Interviewer: What is the target?

Designer: A GNAT family acetyltransferase from Marinicella, or possibly one domain of it. The binder is a 93-residue minibinder.

Interviewer: These are the starting sequences.

Target: MSFEFKEYDVKSICYPQAWDLREQVLRTPLGLSLTAKDRDSDQNCWHFGLFKNNQIIATVTIEPQDVANDKPQHVKLRQMVVSPDFQNQGLGQKLIKNTEQALHEKSVTSIILAARLPAVKFYQKLGYKPRGSVYHHLRIDHRDMWKNLD

Binder: QLQLPPNMTAEQVADAIYNYLREQKRARGGEDDEELSPGNVTPEDVEAFRREFRRLLKRQPRYAGMSDAELNAVIRETESNGELYWFAWLLRQ

Backbone model:
């Protein structure tokens, strides 16, 4: 049985499922929800997922930063989630590695992200390096991390 | 404005600059601005930041005697062009 890696957008059938997954895993435990700002931001992002039997089970959102450029080279990685039903199977690593390959094919050279503190070691194992100090944001501690793709 | 202790390496200087810029952005923009404001950083913005990075490095005894070319090599060894983008991005915020 395999998982399919695909890019999707806000018009894709899977988008409501990806939205619910992000909200359930990232926001609800903190007493928060996704908002209209998140929906507006999603319109200007690239989205990638892992699918099993046409069901999205892991998702990540990529926010290009060079908006005046036809080929953005710098992106923020946001809202990475693996379904609780599929944890501890290396799917987070699989999602990120495939996303990095897709981003490299889009000429992206630089990724930054704000890692929640429990996820810092996960990203370090994938070659992301911390930058700056721990800070508190949206009710949980974070640290910025970056990776060069070229 | 940014005051640095003596005897810092380029990596420590970079961390201090990043923390300073991050705090300035947080104080001005709050969490929503910071998260949802795409950057429009140009190559000129990155070069302006590189110039400031050299200036701050020259204030450290370890680097005080270096030419701009030597300092640029130190910066390249410490930070990739992609990392310099994010510094410039913060600076413009």
């Amino acid at each position: 049985m395999s998982f399919e890696f695909k890019e999707y957008d806000v018009k894709s059938i899977c988008y409501p499922q990806a939205w619910d997954l992000r909200e359930q895993v990232l926001r609800t435990p903190l007493g928060l929800s996704l908002t209209a700002k998140d929906r507006d931001s999603d319109q200007n992002c690239w989205h990638f997922g892992l699918f099993k039997n046409n069901q999205i089970i892991a998702t990540v959102t990529i926010e290009p930063q060079d908006v005046a450029n036809d080929k953005p080279q710098h992106v923020k990685l946001r809202q990475m989630v693996v379904s609780p039903d599929f944890q501890n199977q290396g799917l987070g690593q699989k999602l990120i590695k495939n996303t990095e390959q897709a981003l490299h094919e889009k000429s992206v050279t630089s990724i930054i992200l704000a890692a929640r503190l429990p996820a810092v070691k996960f990203y370090q194992k994938l070659g992301y390096k911390p930058r700056g100090s721990v800070y508190h944001h949206l009710r949980i501690d974070h640290r910025d991390m970056w990776k060069n793709l070229d | 404005q940014l005051q640095l202790p003596p005897n810092m390496t380029a990596e420590q200087v970079a961390d201090a600059i990043y923390n300073y810029l991050r705090e300035q952005k947080r104080a001005r923009g709050g969490e929503d601005d910071e998260e949802l404001s795409p950057g429009n950083v140009t190559p000129e913005d990155v070069e302006a930041f590189r110039r400031e990075f050299r200036r701050l490095l020259k204030r450290q005894p370890r680097y005080a005697g270096m030419s701009d070319a030597e300092l640029n090599a130190v910066i390249r060894e410490t930070e990739s062009n992609g990392e310099l983008y994010w510094f410039a991005w913060l600076l413009r915020q």

Where is the site?

Designer: It spans several target strands, their adjoining loops and a few helical residues, facing the binder's first and fourth helices and a long loop. All structures here are computed, as is every verdict on whether binding rises, falls or holds. Each trial makes one replacement in the template, the best design so far.

Interviewer: Would Y85T bind better or worse than the starting template?

Designer: Worse, by prediction. Binder Y85, on the fourth helix, lies against target Q65 and H74 and hydrogen-bonds to D66. Threonine keeps a hydroxyl but probably lacks the reach to cover that patch. Its own contacts are unknown, because the variant's placement is uncertain.

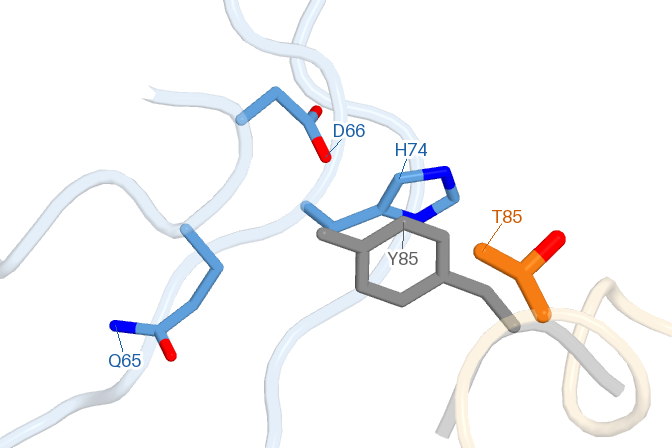
Y85T near target Q65, D66 and H74, with the old side chain gray, the new one orange and target residues blue. Only one of the repeated predictions is pictured each time, with dashes for its possible hydrogen bonds; some don't hold up in repeat predictions, and the text doesn't count them.

Interviewer: Would N19L be preferred over the template?

Designer: No, the template is predicted to bind better. Binder N19, on the first helix, touches target G132 and hydrogen-bonds to the backbone and side chain of S133. Leucine's side chain can make neither bond, a plausible cause, though the variant has no reliable pose.

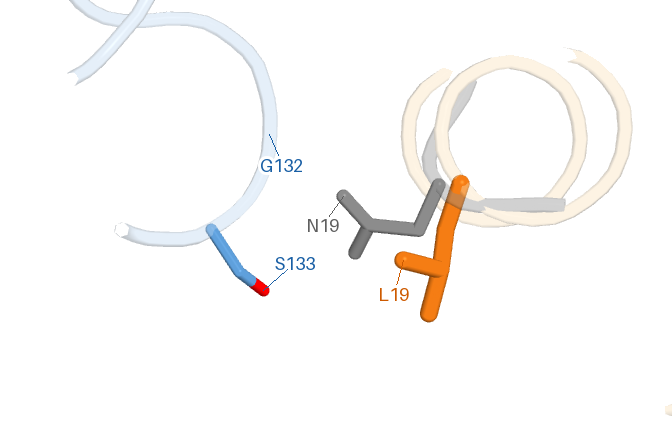
N19L laid onto the earlier design's pose, with target G132 and S133.

Interviewer: Is the binder improved by Y85N?

Designer: It appears not; predicted binding worsens, and the docking is again uncertain. Asparagine can hydrogen-bond but is short, like threonine, so it probably cannot replace the ring against target Q65 and H74.

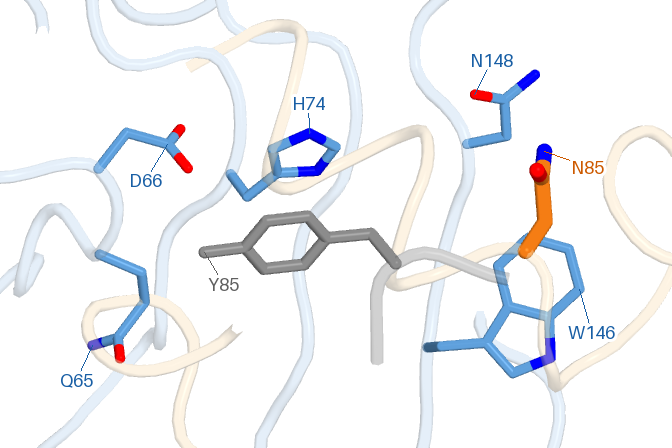
Y85N laid onto the earlier design's pose, with target Q65, D66, H74, W146 and N148.

Interviewer: Is F87L likely to harm binding?

Designer: Yes, it is predicted to be harmful. Binder F87, on the fourth helix, rests against target R131. A flat ring may suit arginine, or support the binder's own fold, better than leucine does. Without a trustworthy pose, I can't separate those possibilities.

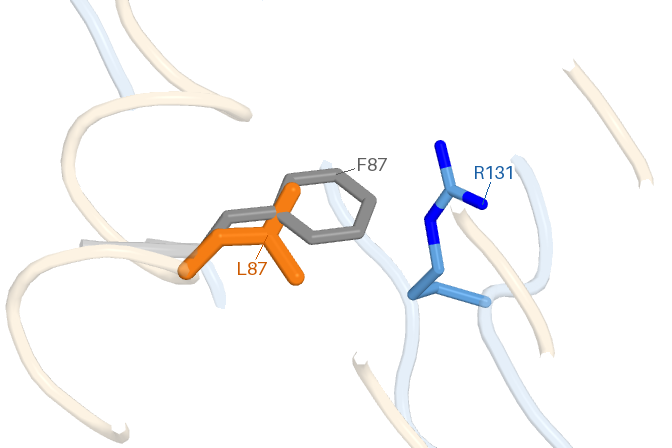
F87L beside target R131.

Interviewer: In which direction does W86L push binding?

Designer: Downward, in the prediction. Binder W86, also on the fourth helix, contacts target Q65, H74, V75, K76 and I112 and hydrogen-bonds to S110. The variant cannot be placed with confidence, but leucine offers less surface and no side-chain donor, so it likely leaves this spot underfilled.

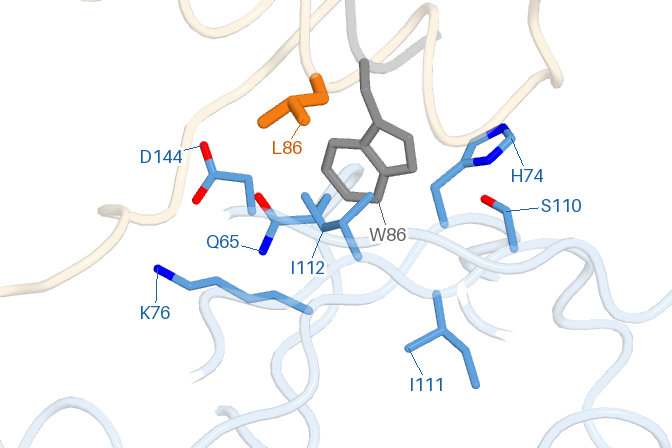
W86L among target Q65, H74, K76, S110, I111, I112 and D144.

Interviewer: Would G39E bind better or worse?

Designer: It is predicted to bind worse. Binder G39, in the long loop, makes a backbone-to-backbone hydrogen bond with target Q65. Glutamate might crowd that close approach or restrict the loop's shape, although no dependable pose shows either.

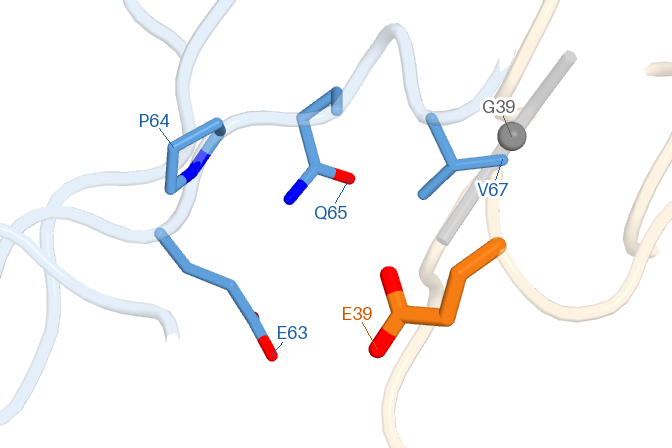
G39E near target E63, P64, Q65 and V67.

Interviewer: Would E83V be preferred for engaging the target?

Designer: No, the prediction favors the template. Binder E83, on the fourth helix, lies along target W146 and hydrogen-bonds to it. Valine is shorter, nonpolar and less suited to helices. Any of these could matter, and its pose is unresolved.

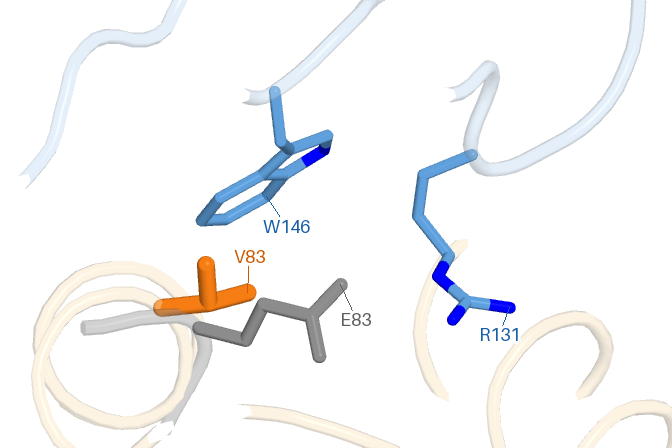
E83V with target R131 and W146.

Interviewer: Does R26E improve the binder?

Designer: It appears so, by a large predicted margin. On the first helix, binder R26 only grazes target H136. E26 settles against target Y135 and H137 and hydrogen-bonds to H137. I infer that a hydrogen-bond acceptor suits this histidine better than a long, positive side chain does. R26E enters the template.

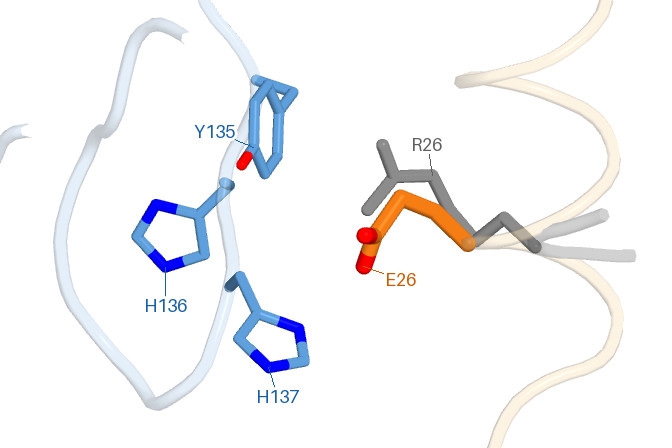
R26E beside target Y135, H136 and H137.

Interviewer: Is E26Q likely to be harmful?

Designer: Yes, predicted binding falls. Binder Q26 still touches target Y135, but gives up H137 and bonds to the backbone of H136 instead. Glutamine has nearly glutamate's shape, which suggests the charged carboxylate is what secures H137. E26 stays.

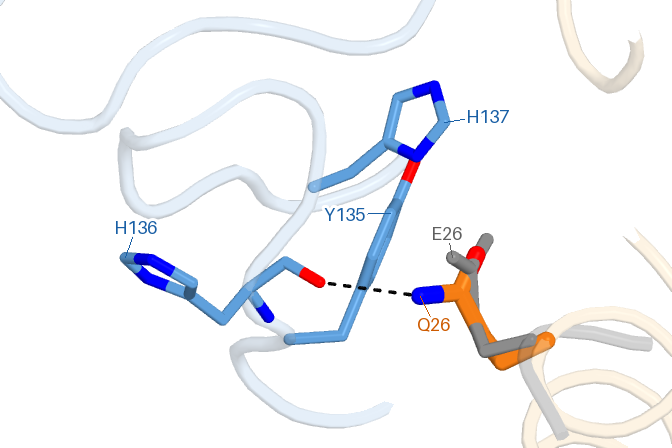
E26Q beside target Y135, H136 and H137.

Interviewer: Which way does L36I move binding?

Designer: The computed binding goes down. Binder L36, in the long loop, touches target K37 and S41, while isoleucine keeps only K37. Branching nearer the backbone may fit less well here, and it brings no new interaction in exchange.

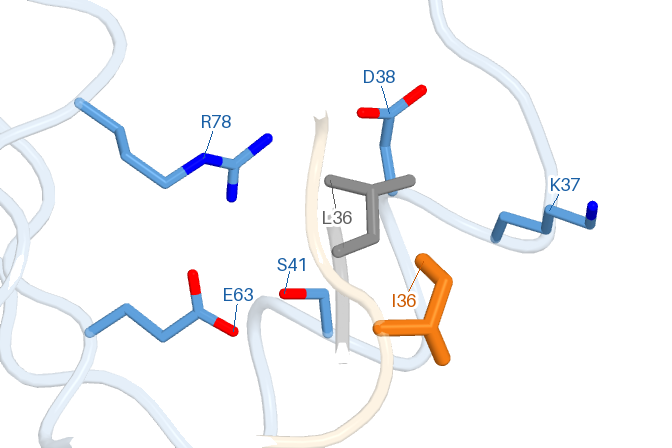
L36I with target K37, D38, S41, E63 and R78.

Interviewer: Would D33E bind better or worse than the template?

Designer: Better, as modelled. Binder D33, in the same loop, has no consistent partner. E33 lies against target K37 and forms a salt bridge with it, while its backbone bonds to target H137. The charge is unchanged, so the extra carbon presumably supplies the reach.

Its neighbors gain too: binder E31 makes a backbone bond with target L138, binder D32 pairs with target R139, and binder E34 meets target R78. Meanwhile, binder P38, G39 and W86 lose contacts with target V67, Q65 and K76, respectively. The benefit may therefore reflect the whole loop resettling. D33E is carried forward.

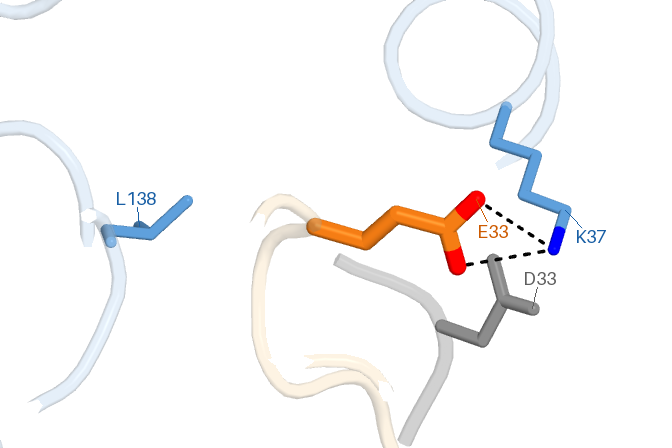
D33E with target K37 and L138, the old binder laid onto the new pose.

Interviewer: Would L36E be preferred over that template?

Designer: Yes, it is expected to bind better. Binder L36 now touches only target S41, and glutamate trades that for a salt bridge with target K37. Both isoleucine and glutamate give up S41, but only glutamate adds a charge pair, which may explain their different results.

Elsewhere, binder S37 swaps a backbone bond to target E63 for a side-chain bond. Binder E35 and Y85 lose hydrogen bonds to target K76 and Q65, respectively. L36E joins the template.

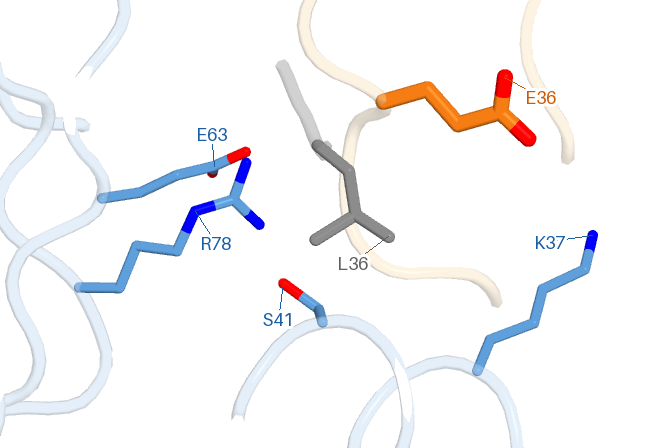
L36E with target K37, S41, E63 and R78.

Interviewer: Is the binder improved by N81E?

Designer: It appears not; predicted binding is about the same. Neither side chain at this fourth-helix position has a lasting target contact, so the added charge seems to lack a partner. Binder F87 picks up contact with target R131, and binder E33 stops lying against target K37, with no evident net effect. The template keeps N81.

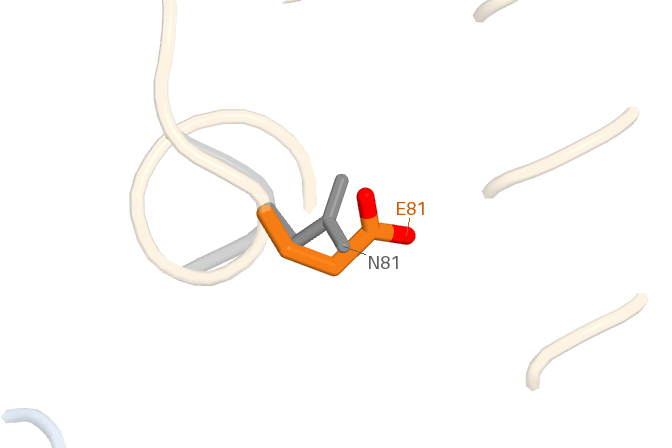
N81E, with no target residue close enough to be drawn.

Interviewer: Is Y85R likely to harm binding?

Designer: Yes, and the predicted loss is large. In this template, binder Y85 lies against target Q65 and H74. Arginine keeps H74, hydrogen-bonds to it and forms a salt bridge with target D66, but leaves Q65. Binder N19 and F87 gain contact with target G132 and R131, while binder E33 loses its packing against target K37 and binder E34 its bond to target Q79.

The contacts alone don't explain so large a drop. Perhaps a flexible, charged chain cannot replace a rigid ring, even with new polar bonds.

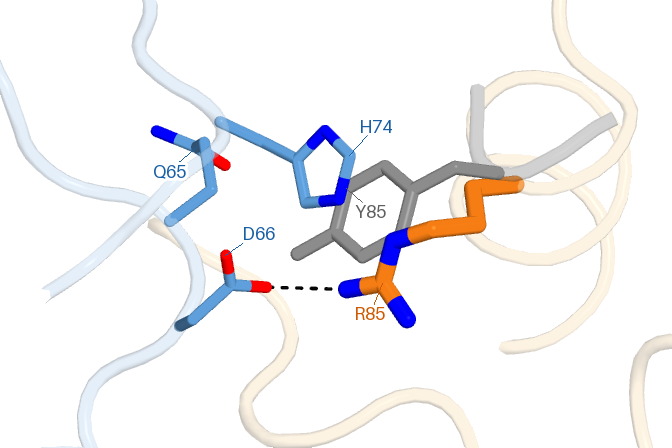
Y85R near target Q65, D66 and H74.

Interviewer: In which direction does Y85H push binding?

Designer: Sharply downward, by prediction. Histidine holds target H74 but loses Q65, so a smaller ring seems insufficient. With threonine, asparagine and arginine also faring worse, I infer that this position needs tyrosine's size and shape to span both residues.

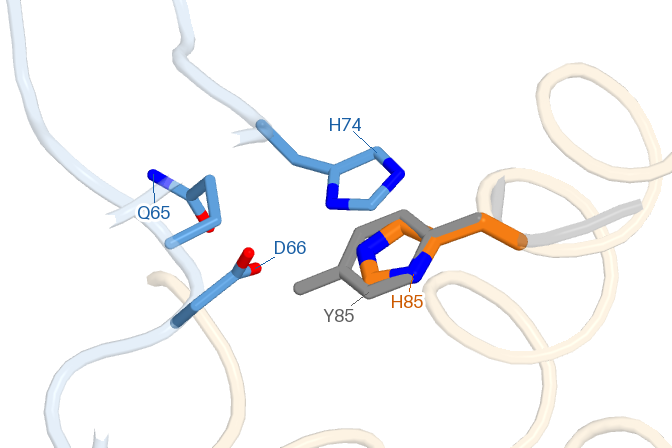
Y85H near target Q65, D66 and H74.

Interviewer: Which design is best overall?

Designer: The one carrying R26E, D33E and L36E. It is predicted to bind far better than the start, and its modelled interface is confident.

Final sequence: QLQLPPNMTAEQVADAIYNYLREQKEARGGEDEEEESPGNVTPEDVEAFRREFRRLLKRQPRYAGMSDAELNAVIRETESNGELYWFAWLLRQ

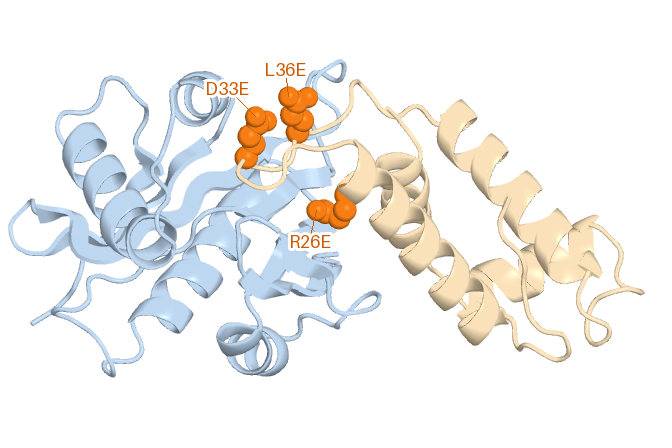
The whole final complex, with the target pale blue, the binder pale orange and side chains that differ from the start as orange spheres.

Interviewer: What does this target want from a binder?

Designer: On the first helix, the predictions favor polar side chains with specific partners: binder N19 for target S133, and E26 for target H137. Binder D15 pairs with target R131, while binder Y18 and R22 bond to target D144, though those three go untested.

In the long loop, they favor acids that reach the target's positive charges, particularly binder E33 and E36 for target K37. Binder D32 also pairs with target R139, binder E34 with target R27 and R78, and binder E35 with target K76.

On the fourth helix, they favor large aromatics: binder Y85 across target Q65 and H74, and binder W86 against those two, V75, I112 and W146. Binder E83 sits by target W146 and pairs with R131. Binder F87 and the loop's G39 are preferred to the one alternative each faces, although their starting contacts do not persist.

The predictions argue against shrinking those aromatics, putting arginine at binder position 85, making positions 19 or 83 hydrophobic, or removing the negative charge at 26. Extra acid is no general recipe, since it fares worse at 39 and changes nothing at 81. It is favored where it meets a suitable partner without displacing something more useful.